# A minibinder against the helical face of a RelE/ParE family toxin

The surface covered by the binder was helical, a mixture of small aliphatic side chains, prolines, tyrosines and charged groups. It belonged to a type II toxin-antitoxin system RelE/ParE family toxin from a Gammaproteobacteria bacterium.

Target sequence: MSVEWEPSATAELVEHVVDYAERYDPVVAYRIYDDVRERAEILDDQPRLGRPGRVRGTREFVVTGTPFILVYQVESSTVRMLRVLHGHQQWPSD

Starting minibinder, 86 residues: MIRITRTEGRDGDFIRVEDDETGRVYDFEAFLFPGTNLAFAMAADEDGQYAAFIDLARERADIAEVPDSESFRRIAERLERFAARR

This is the structural model for those sequences.
């Protein structure tokens, strides 16, 4: 099984991490970035770790120690990252 | 093998990342976070729009395509504002 990142999920992760680095601490931001990508690899091995998502057919995994939530789908050979949400961000939007 | 070359300039840092496995070469405009070996970098060329988080000490670059132009522009603007405060 492999992990694939939708371009929108990649963009969101980058935006959130850059914002974190600007507001707080770039060393912590880099560690969060690395940790989020590492957690996605764990979902490759254990794709049901996230809870059923707000949108049918998705799952949501809270990245412990960060304000971020991974929204993903489990496909036959792929765990597909759809979104990276900040913890209080509304999704789906209207 | 990834090779990372930093060139310090008057207007900022430039970081070239060469990926021998794919043959890809990226010429990033980078912001090095003060007091660290970490940089955030952006590049746009005929092949696409890219962002990278670069650890110069470990010689590691995590490169991601950002094809959505609005998202790319927002990220670049944040980086430029951050760089301008120095």
């Amino acid at each position: 099984m492999s992990v694939e990142w939708e371009p929108s999920a990649t963009a969101e992760l980058v935006e959130h991490v850059v914002d974190y680095a600007e507001r707080y601490d770039p060393v912590v931001a880099y560690r969060i970035y690395d940790d989020v990508r590492e957690r996605a690899e764990i979902l490759d091995d254990q794709p049901r770790l996230g809870r059923p998502g707000r949108v049918r057919g998705t799952r949501e995994f809270v990245v412990t120690g960060t304000p971020f939530i991974l929204v993903y789908q489990v496909e036959s050979s792929t765990v597909r990252m759809l979104r990276v949400l900040h913890g209080h961000q509304q999704w789906p939007s209207d | 093998m990834i090779r990372i070359t930093r060139t310090e300039g008057r207007d900022g840092d430039f970081i070239r990342v060469e990926d021998d496995e794919t043959g890809r070469v990226y010429d990033f405009e980078a912001f090095l976070f003060p007091g660290t070996n970490l940089a955030f970098a952006m590049a746009a060329d005929e092949d696409g729009q890219y962002a990278a988080f670069i650890d110069l000490a470990r010689e590691r670059a995590d490169i991601a395509e950002v094809p959505d132009s609005e998202s790319f522009r927002r990220i670049a603007e944040r980086l430029e504002r951050f760089a301008a405060r120095r």

All structures and outcomes here were computed predictions, and none was tested by experiment. Each variant was made from the baseline, meaning the best design up to that point, and every swap was in the binder. The starting design could not be placed on the target with confidence.

## p.Phe40Trp and p.Asp55Ile

With p.Phe40Trp and p.Asp55Ile swapped in, the design ended up a weaker predicted binder. One swap enlarged an aromatic ring on strand 4, and the other replaced a charge on strand 5 with a branched hydrocarbon. Neither design had a reliable pose, so contacts could not explain the decline. The baseline stood.

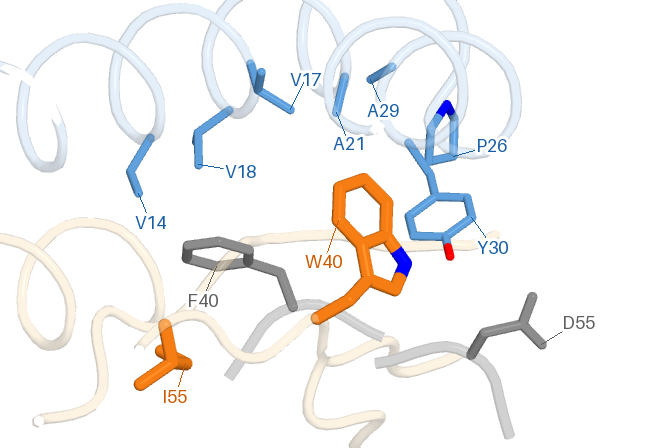
The swaps p.Phe40Trp and p.Asp55Ile, with old side chains in gray, new ones in orange and target residues, including Ala21, Pro26 and Tyr30, in blue. In every panel, a dashed line is a polar contact in that particular model; the description keeps to bonds found in a majority of the models.

## p.Leu38Tyr

When edited by p.Leu38Tyr, the binder was predicted to bind about as strongly as before. The new ring on strand 4 rested against the target's Tyr30, whereas the leucine had had no dependable placement. Two aromatic rings can pack well together, but this pairing brought no clear advantage and was not kept.

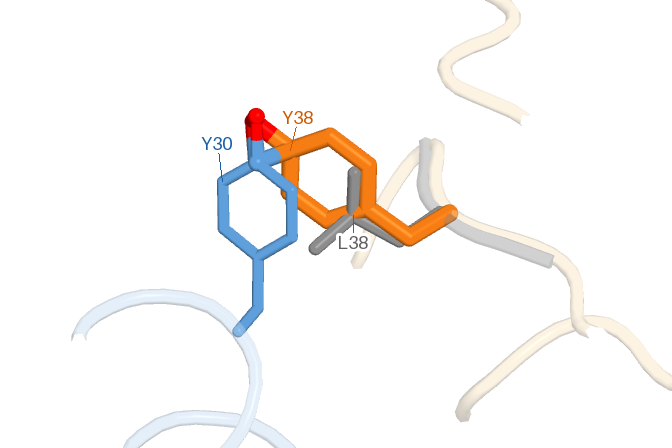
The swap p.Leu38Tyr beside the target's Tyr30.

## p.Phe33Asn, p.Asp62Val, p.Ala64Gln and p.Val66Leu

Together, p.Phe33Asn, p.Asp62Val, p.Ala64Gln and p.Val66Leu weakened predicted binding. In the binder's loops, position 33 became polar and position 66 grew. Strand 6 lost a charge and gained a long amide. The pose remained uncertain, leaving the cause unknown, and all four swaps were dropped.

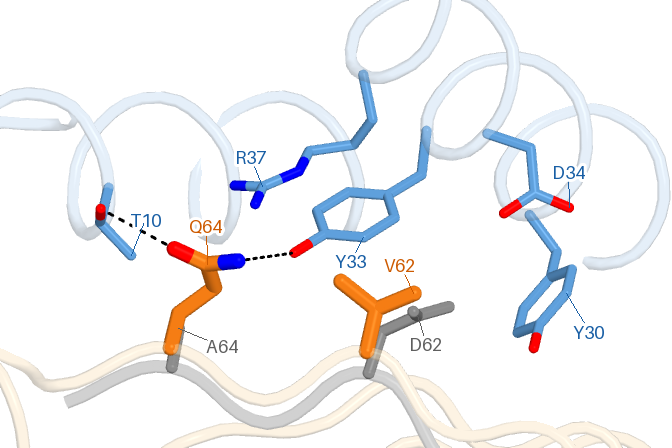
The swaps p.Asp62Val and p.Ala64Gln with the target's Thr10, Tyr30, Tyr33, Asp34 and Arg37.

## p.Phe53Glu, p.Asp55Glu, p.Asp62Lys and p.Arg78Asn

Swapping in p.Phe53Glu, p.Asp55Glu, p.Asp62Lys and p.Arg78Asn gave a weaker binder in the prediction. These changes redistributed charge across strand 5, strand 6 and the helix, and removed an aromatic ring. Again there were no trustworthy contacts to interpret, and the starting design remained the baseline.

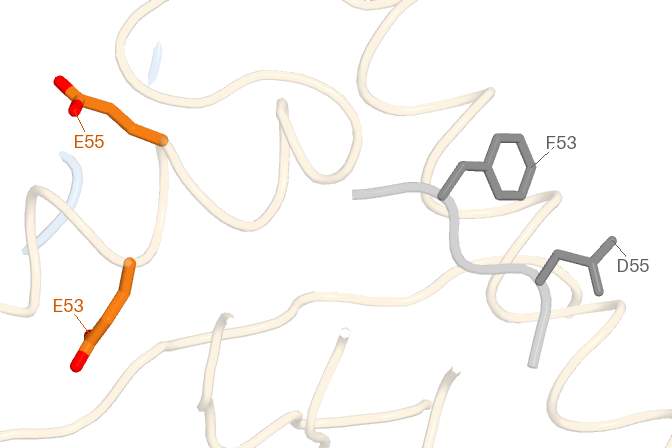
The swaps p.Phe53Glu and p.Asp55Glu, with no target residue near enough to be drawn.

## p.Met42Ile and p.Ala51Val

Once edited by p.Met42Ile and p.Ala51Val, the binder was expected to bind far more strongly, and it became the baseline. A defined pose emerged, although Ile42 on strand 4 made no lasting contact and Val51 on strand 5 only grazed the target's Thr10 and Val14.

So little contact hardly explained so large a gain. Isoleucine and valine are both β-branched and favor strands, so they may have steadied the sheet that faced the target. Their separate contributions were unresolved.

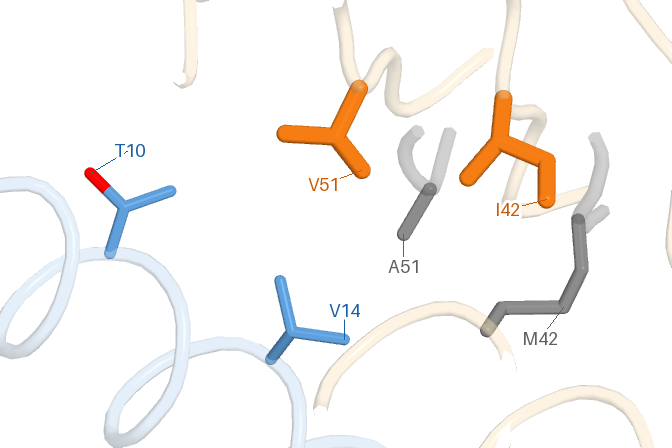
The swaps p.Ala51Val and p.Met42Ile with the target's Thr10 and Val14.

## p.Val51Ala and p.Phe82Arg

The pair p.Val51Ala and p.Phe82Arg greatly weakened modelled binding and was discarded. In the baseline, Phe82 on the binder's helix had lain against the target's Val18 and Glu22, while Val51 had brushed its Thr10 and Val14. The variant had no reliable pose. Undoing the strand swap, putting a charge where a ring had packed, or both could have been responsible.

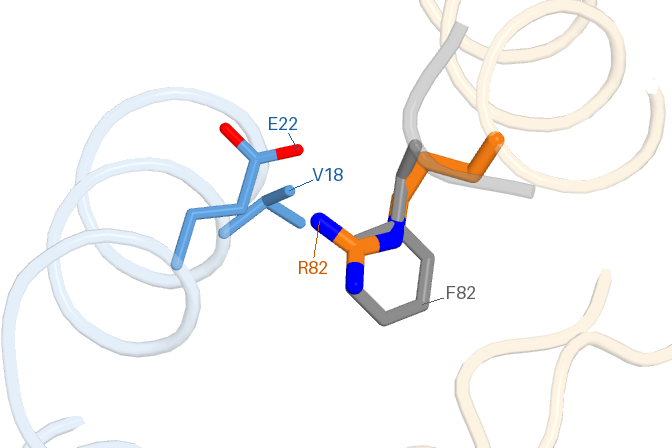
The swap p.Phe82Arg with the target's Val18 and Glu22.

## p.Asp62Gln

With p.Asp62Gln swapped in, the design ended up a stronger predicted binder and was carried forward. Asp62 on strand 6 had packed against the target's Tyr33 and formed a salt bridge with its Arg37. Glutamine kept the packing and gave up the bridge. Elsewhere, the binder's Leu38, Val51 and Phe53 settled against the target's Pro26, Val14 and Ala29, respectively.

An exposed salt bridge often contributes little, because both partners must shed water to form it. A neutral amide may also have been better tolerated near the target's acidic Asp34, letting the sheet sit closer.

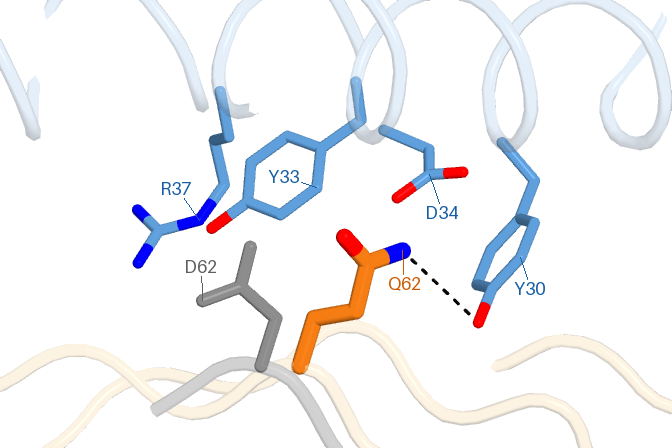
The swap p.Asp62Gln among the target's Tyr30, Tyr33, Asp34 and Arg37.

## p.Phe33Ile and p.Val66Ile

When the binder was edited by p.Phe33Ile and p.Val66Ile, its computed binding stayed about the same. In one loop, Phe33 had covered the target's Ala21 and Pro26, whereas isoleucine met Pro26 and Tyr30. In another, Val66 had skimmed the target's Pro7 and Thr10, whereas isoleucine packed against Thr10 and Ala11.

The pose shifted. The binder's Phe40 gained the target's Ala21 and Tyr30, and Phe53 gained its Val14, but the binder's Thr36 and Leu38 left the target's Pro26–Val27 patch. Gains and losses apparently cancelled, and the baseline was unchanged.

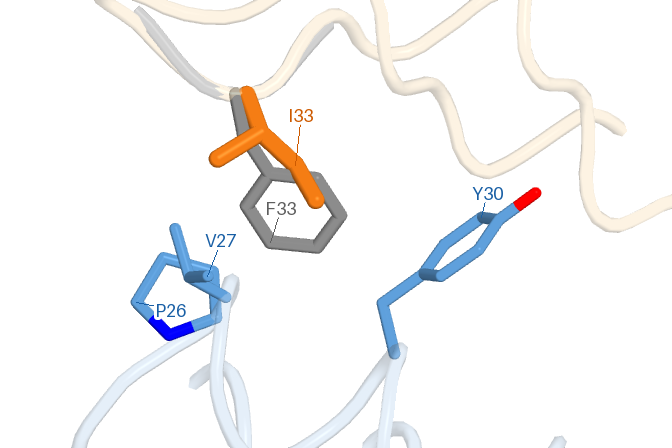
The swap p.Phe33Ile with the target's Pro26, Val27 and Tyr30.

## p.Phe14Ser, p.Phe33Ile, p.Val66Ile and p.Phe82Trp

The combination of p.Phe14Ser, p.Phe33Ile, p.Val66Ile and p.Phe82Trp strengthened predicted binding, and all four entered the baseline. On the helix, Trp82 lay against the target's Glu22 and Pro26, where phenylalanine had met Val18 and Glu22. In the loops, Ile33 touched the target's Pro26, and Ile66 spanned its Thr10, Ala11 and Val14. Binder position 14, on strand 2, had no persistent contact before or after.

The pose moved again, bringing the binder's Phe40 onto the target's Ala21 and Pro26, and Phe53 onto its Val14. The binder's Thr36 and Leu38 withdrew as before. Since the loop swaps alone had been neutral, the gain probably required at least one of the other two. The broad indole reaching the target's proline was a plausible contributor, but an indirect effect of the serine could not be excluded.

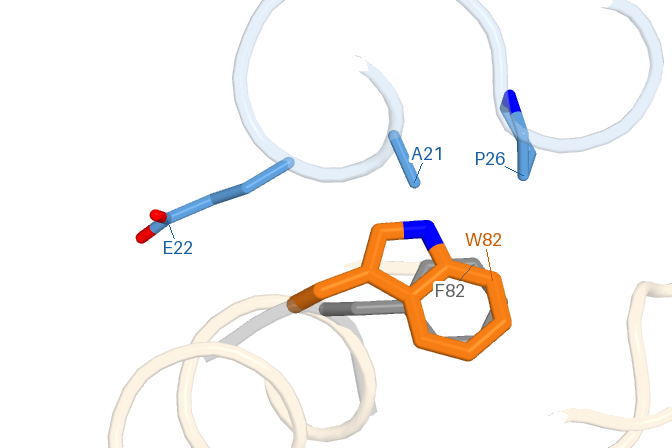
The swap p.Phe82Trp with the target's Ala21, Glu22 and Pro26.

## p.Arg78Met and p.Arg85Ile

Swapping p.Arg78Met and p.Arg85Ile into the helix left a weaker predicted binder, which was set aside. Arg78 had packed against the target's Val18 and Asp19 and formed salt bridges with its Asp19 and Glu22. Methionine kept the packing, extended it to the target's Glu15 and removed a like charge near its Arg23, but could form neither bridge. Ile85 lost the arginine's hydrogen bond to the backbone of the target's Glu22. On this acidic stretch, the lost polar interactions together seemed to outweigh the added packing.

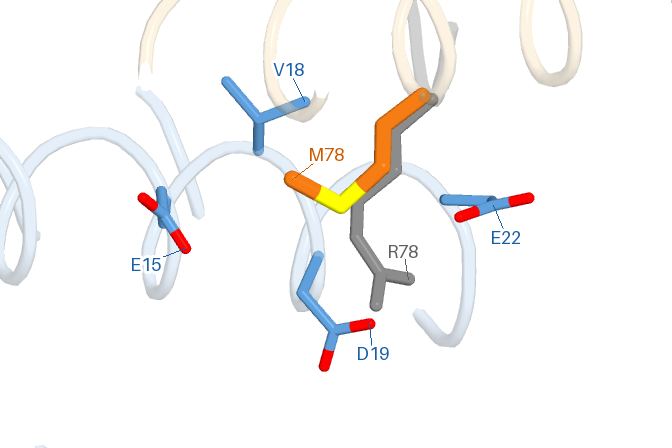
The swap p.Arg78Met with the target's Glu15, Val18, Asp19 and Glu22.

## p.Phe53Met and p.Arg81Tyr

Edited by p.Phe53Met and p.Arg81Tyr, the binder was expected to bind far less strongly, and the baseline held. Phe53 on strand 5 had reached the target's Val14, Val17, Tyr30 and Tyr33, with a backbone hydrogen bond to Tyr30. Methionine retained only the packing against the tyrosines. On the helix, Tyr81 still leaned on the target's Glu22 but lacked the arginine's salt bridge.

The binder's Phe40, Ile66 and Arg78 also lost touch with the target's Pro26, Val14 and Val18, respectively. A flexible chain probably filled the hydrophobic patch less well than a flat ring, though the missing charge may have shared the blame.

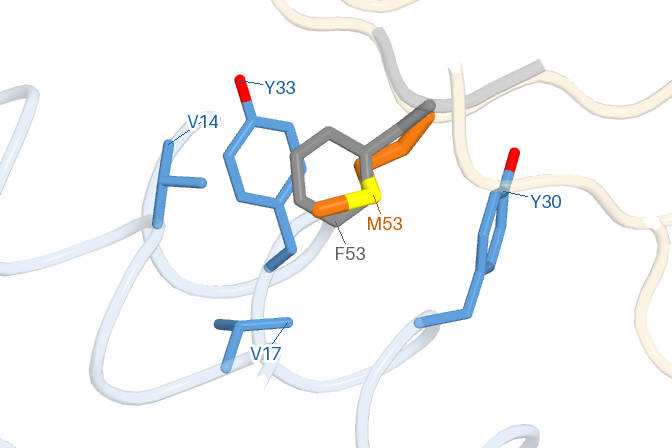
The swap p.Phe53Met among the target's Val14, Val17, Tyr30 and Tyr33.

## p.Phe53Leu and p.Leu79Arg

The swaps p.Phe53Leu and p.Leu79Arg sharply weakened computed binding and were not retained. Leu53 kept the target's Val14, Val17 and Tyr33 but lost its Tyr30. On the helix, Leu79 had rested on the target's Val18, whereas arginine found no stable partner.

The binder shifted, its Thr36, Leu38 and Phe40 meeting the target's Tyr30, Tyr33 and Val14, respectively. Phe40 left the target's Ala21 and Pro26, and the binder's Asp55 lost its backbone hydrogen bond to Tyr30. Either removing the ring or placing a charge at a nonpolar contact could have disturbed the fit.

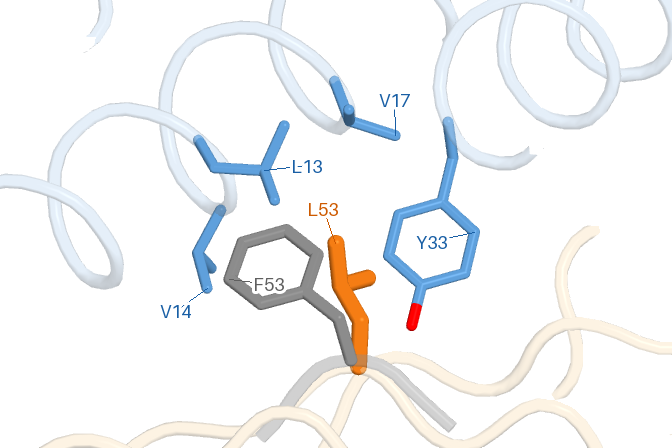
The swap p.Phe53Leu with the target's Leu13, Val14, Val17 and Tyr33.

## p.Ala64Gly and p.Arg81Lys

With p.Ala64Gly and p.Arg81Lys swapped in, the design ended up a far weaker predicted binder and was dropped. Ala64 on strand 6 had lightly touched the target's Thr10, Val14 and Tyr33, and Arg81 had paired with its Glu22. Both swaps looked conservative, yet no dependable pose survived. Glycine may have loosened the strand, while lysine kept the charge but lacked arginine's reach and hydrogen-bonding geometry.

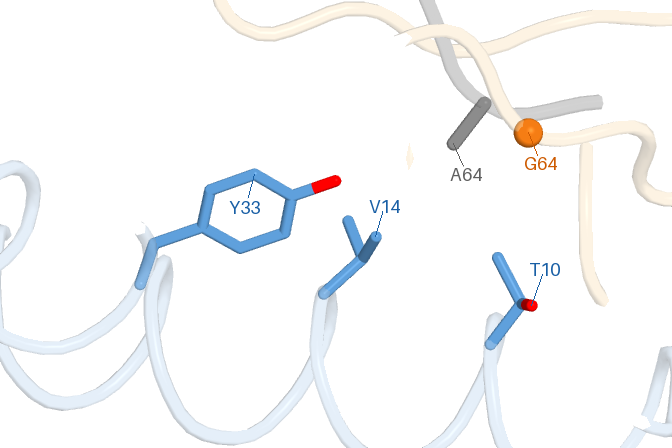
The swap p.Ala64Gly with the target's Thr10, Val14 and Tyr33.

## p.Ile33Val, p.Arg74Tyr, p.Leu79Met and p.Arg81Gln

After editing by p.Ile33Val, p.Arg74Tyr, p.Leu79Met and p.Arg81Gln, the binder was predicted to bind much less strongly. Arg74 and Arg81 on its helix had formed salt bridges with the target's Glu15 and Glu22, while Ile33 and Leu79 had packed against the target's Pro26 and Val18. The variant could not be placed reliably and was discarded. Losing two positive charges opposite an acidic surface was a likely cause, though inseparable from the packing changes.

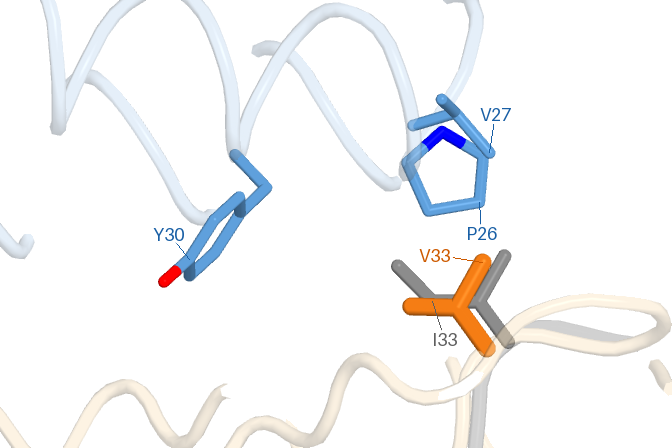
The swap p.Ile33Val with the target's Pro26, Val27 and Tyr30.

## p.Gln62Phe, p.Arg74Asn, p.Ile75His and p.Trp82His

Together, p.Gln62Phe, p.Arg74Asn, p.Ile75His and p.Trp82His greatly weakened modelled binding, and none was kept. In the baseline, Gln62 had packed against the target's Tyr33 and hydrogen-bonded to its Asp34, a bond no phenyl ring could make. Asparagine removed the charge paired with the target's Glu15. More polar histidines replaced Ile75, which had covered the target's Val14 and Glu15, and Trp82, which had covered its Glu22 and Pro26. The pose became uncertain, and any of these changes might have contributed.

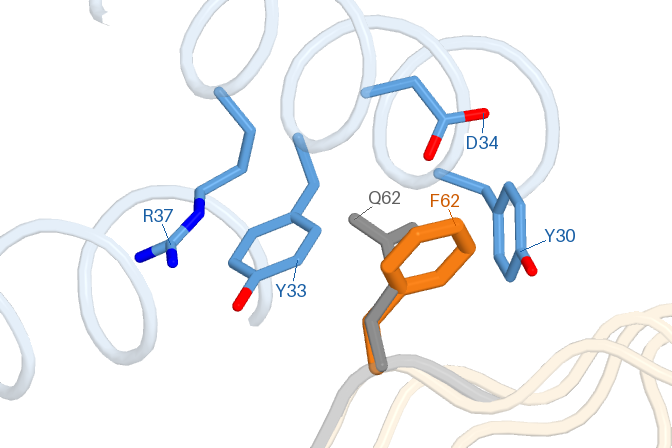
The swap p.Gln62Phe with the target's Tyr30, Tyr33, Asp34 and Arg37.

## p.Phe53Met, p.Ile75Phe, p.Leu79Phe and p.Arg85Leu

Swapping in p.Phe53Met, p.Ile75Phe, p.Leu79Phe and p.Arg85Leu produced a far weaker predicted binder, with no settled pose, and the baseline stood. The binder gave up its ring among the target's valines and tyrosines, along with the side chain that had bonded to the backbone of the target's Glu22. New rings at binder positions 75 and 79 did not compensate, and may have crowded the target's Val14 and Val18, where aliphatic chains had fitted.

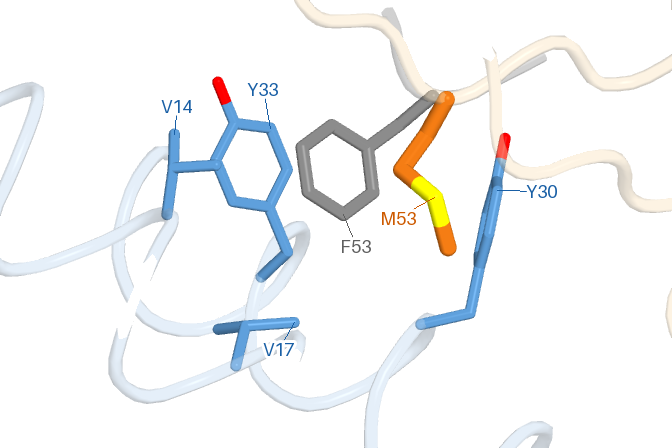
The swap p.Phe53Met beside the target's Val14, Val17, Tyr30 and Tyr33.

## What the predictions favored

The best design carried p.Phe14Ser, p.Phe33Ile, p.Met42Ile, p.Ala51Val, p.Asp62Gln, p.Val66Ile and p.Phe82Trp. It had a confidently modelled interface and far stronger predicted binding than the starting design.

Final sequence: MIRITRTEGRDGDSIRVEDDETGRVYDFEAFLIPGTNLAFAIAADEDGQYVAFIDLARERAQIAEIPDSESFRRIAERLERWAARR

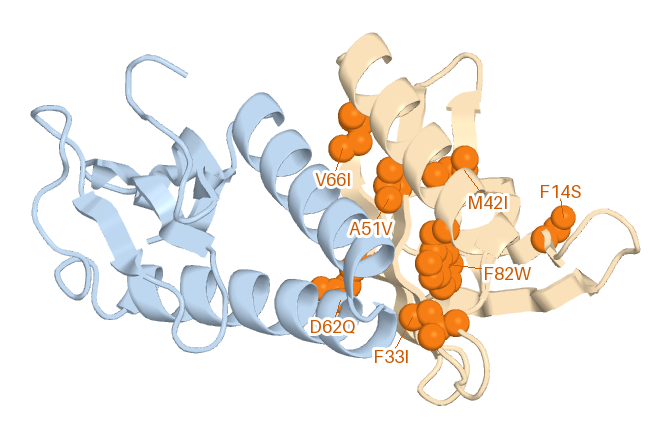
The whole final complex, with the target in pale blue, the binder in pale orange and side chains that differ from the start as orange spheres.

The predictions favored a hydrophobic sheet centered on the binder's Phe53, whose ring spanned the target's Val14, Val17, Tyr30 and Tyr33. The backbone of binder residues 53 to 55 hydrogen-bonded to that same Tyr30. On one side, the binder's Ile33, Phe40 and Trp82 gathered around the target's Pro26. On the other, its aliphatic Val51, Ile66, Ile75 and Leu79 covered the target's Val14 and Val18. The β-branched pair at binder positions 42 and 51 brought the largest step forward, and a neutral amide was preferred to aspartate at 62.

Along the binder's helix, the predictions favored arginines at 74, 78 and 81, facing the target's Glu15, Asp19 and Glu22, and another at 85 reaching the target's backbone. The changes to avoid were removing the ring at binder position 53, replacing those arginines, putting charge at 79 or 82, adding bulk at 75 and 79, and introducing glycine at 64. Each came in company with other swaps, so these cautions applied more firmly to the combinations than to any single residue.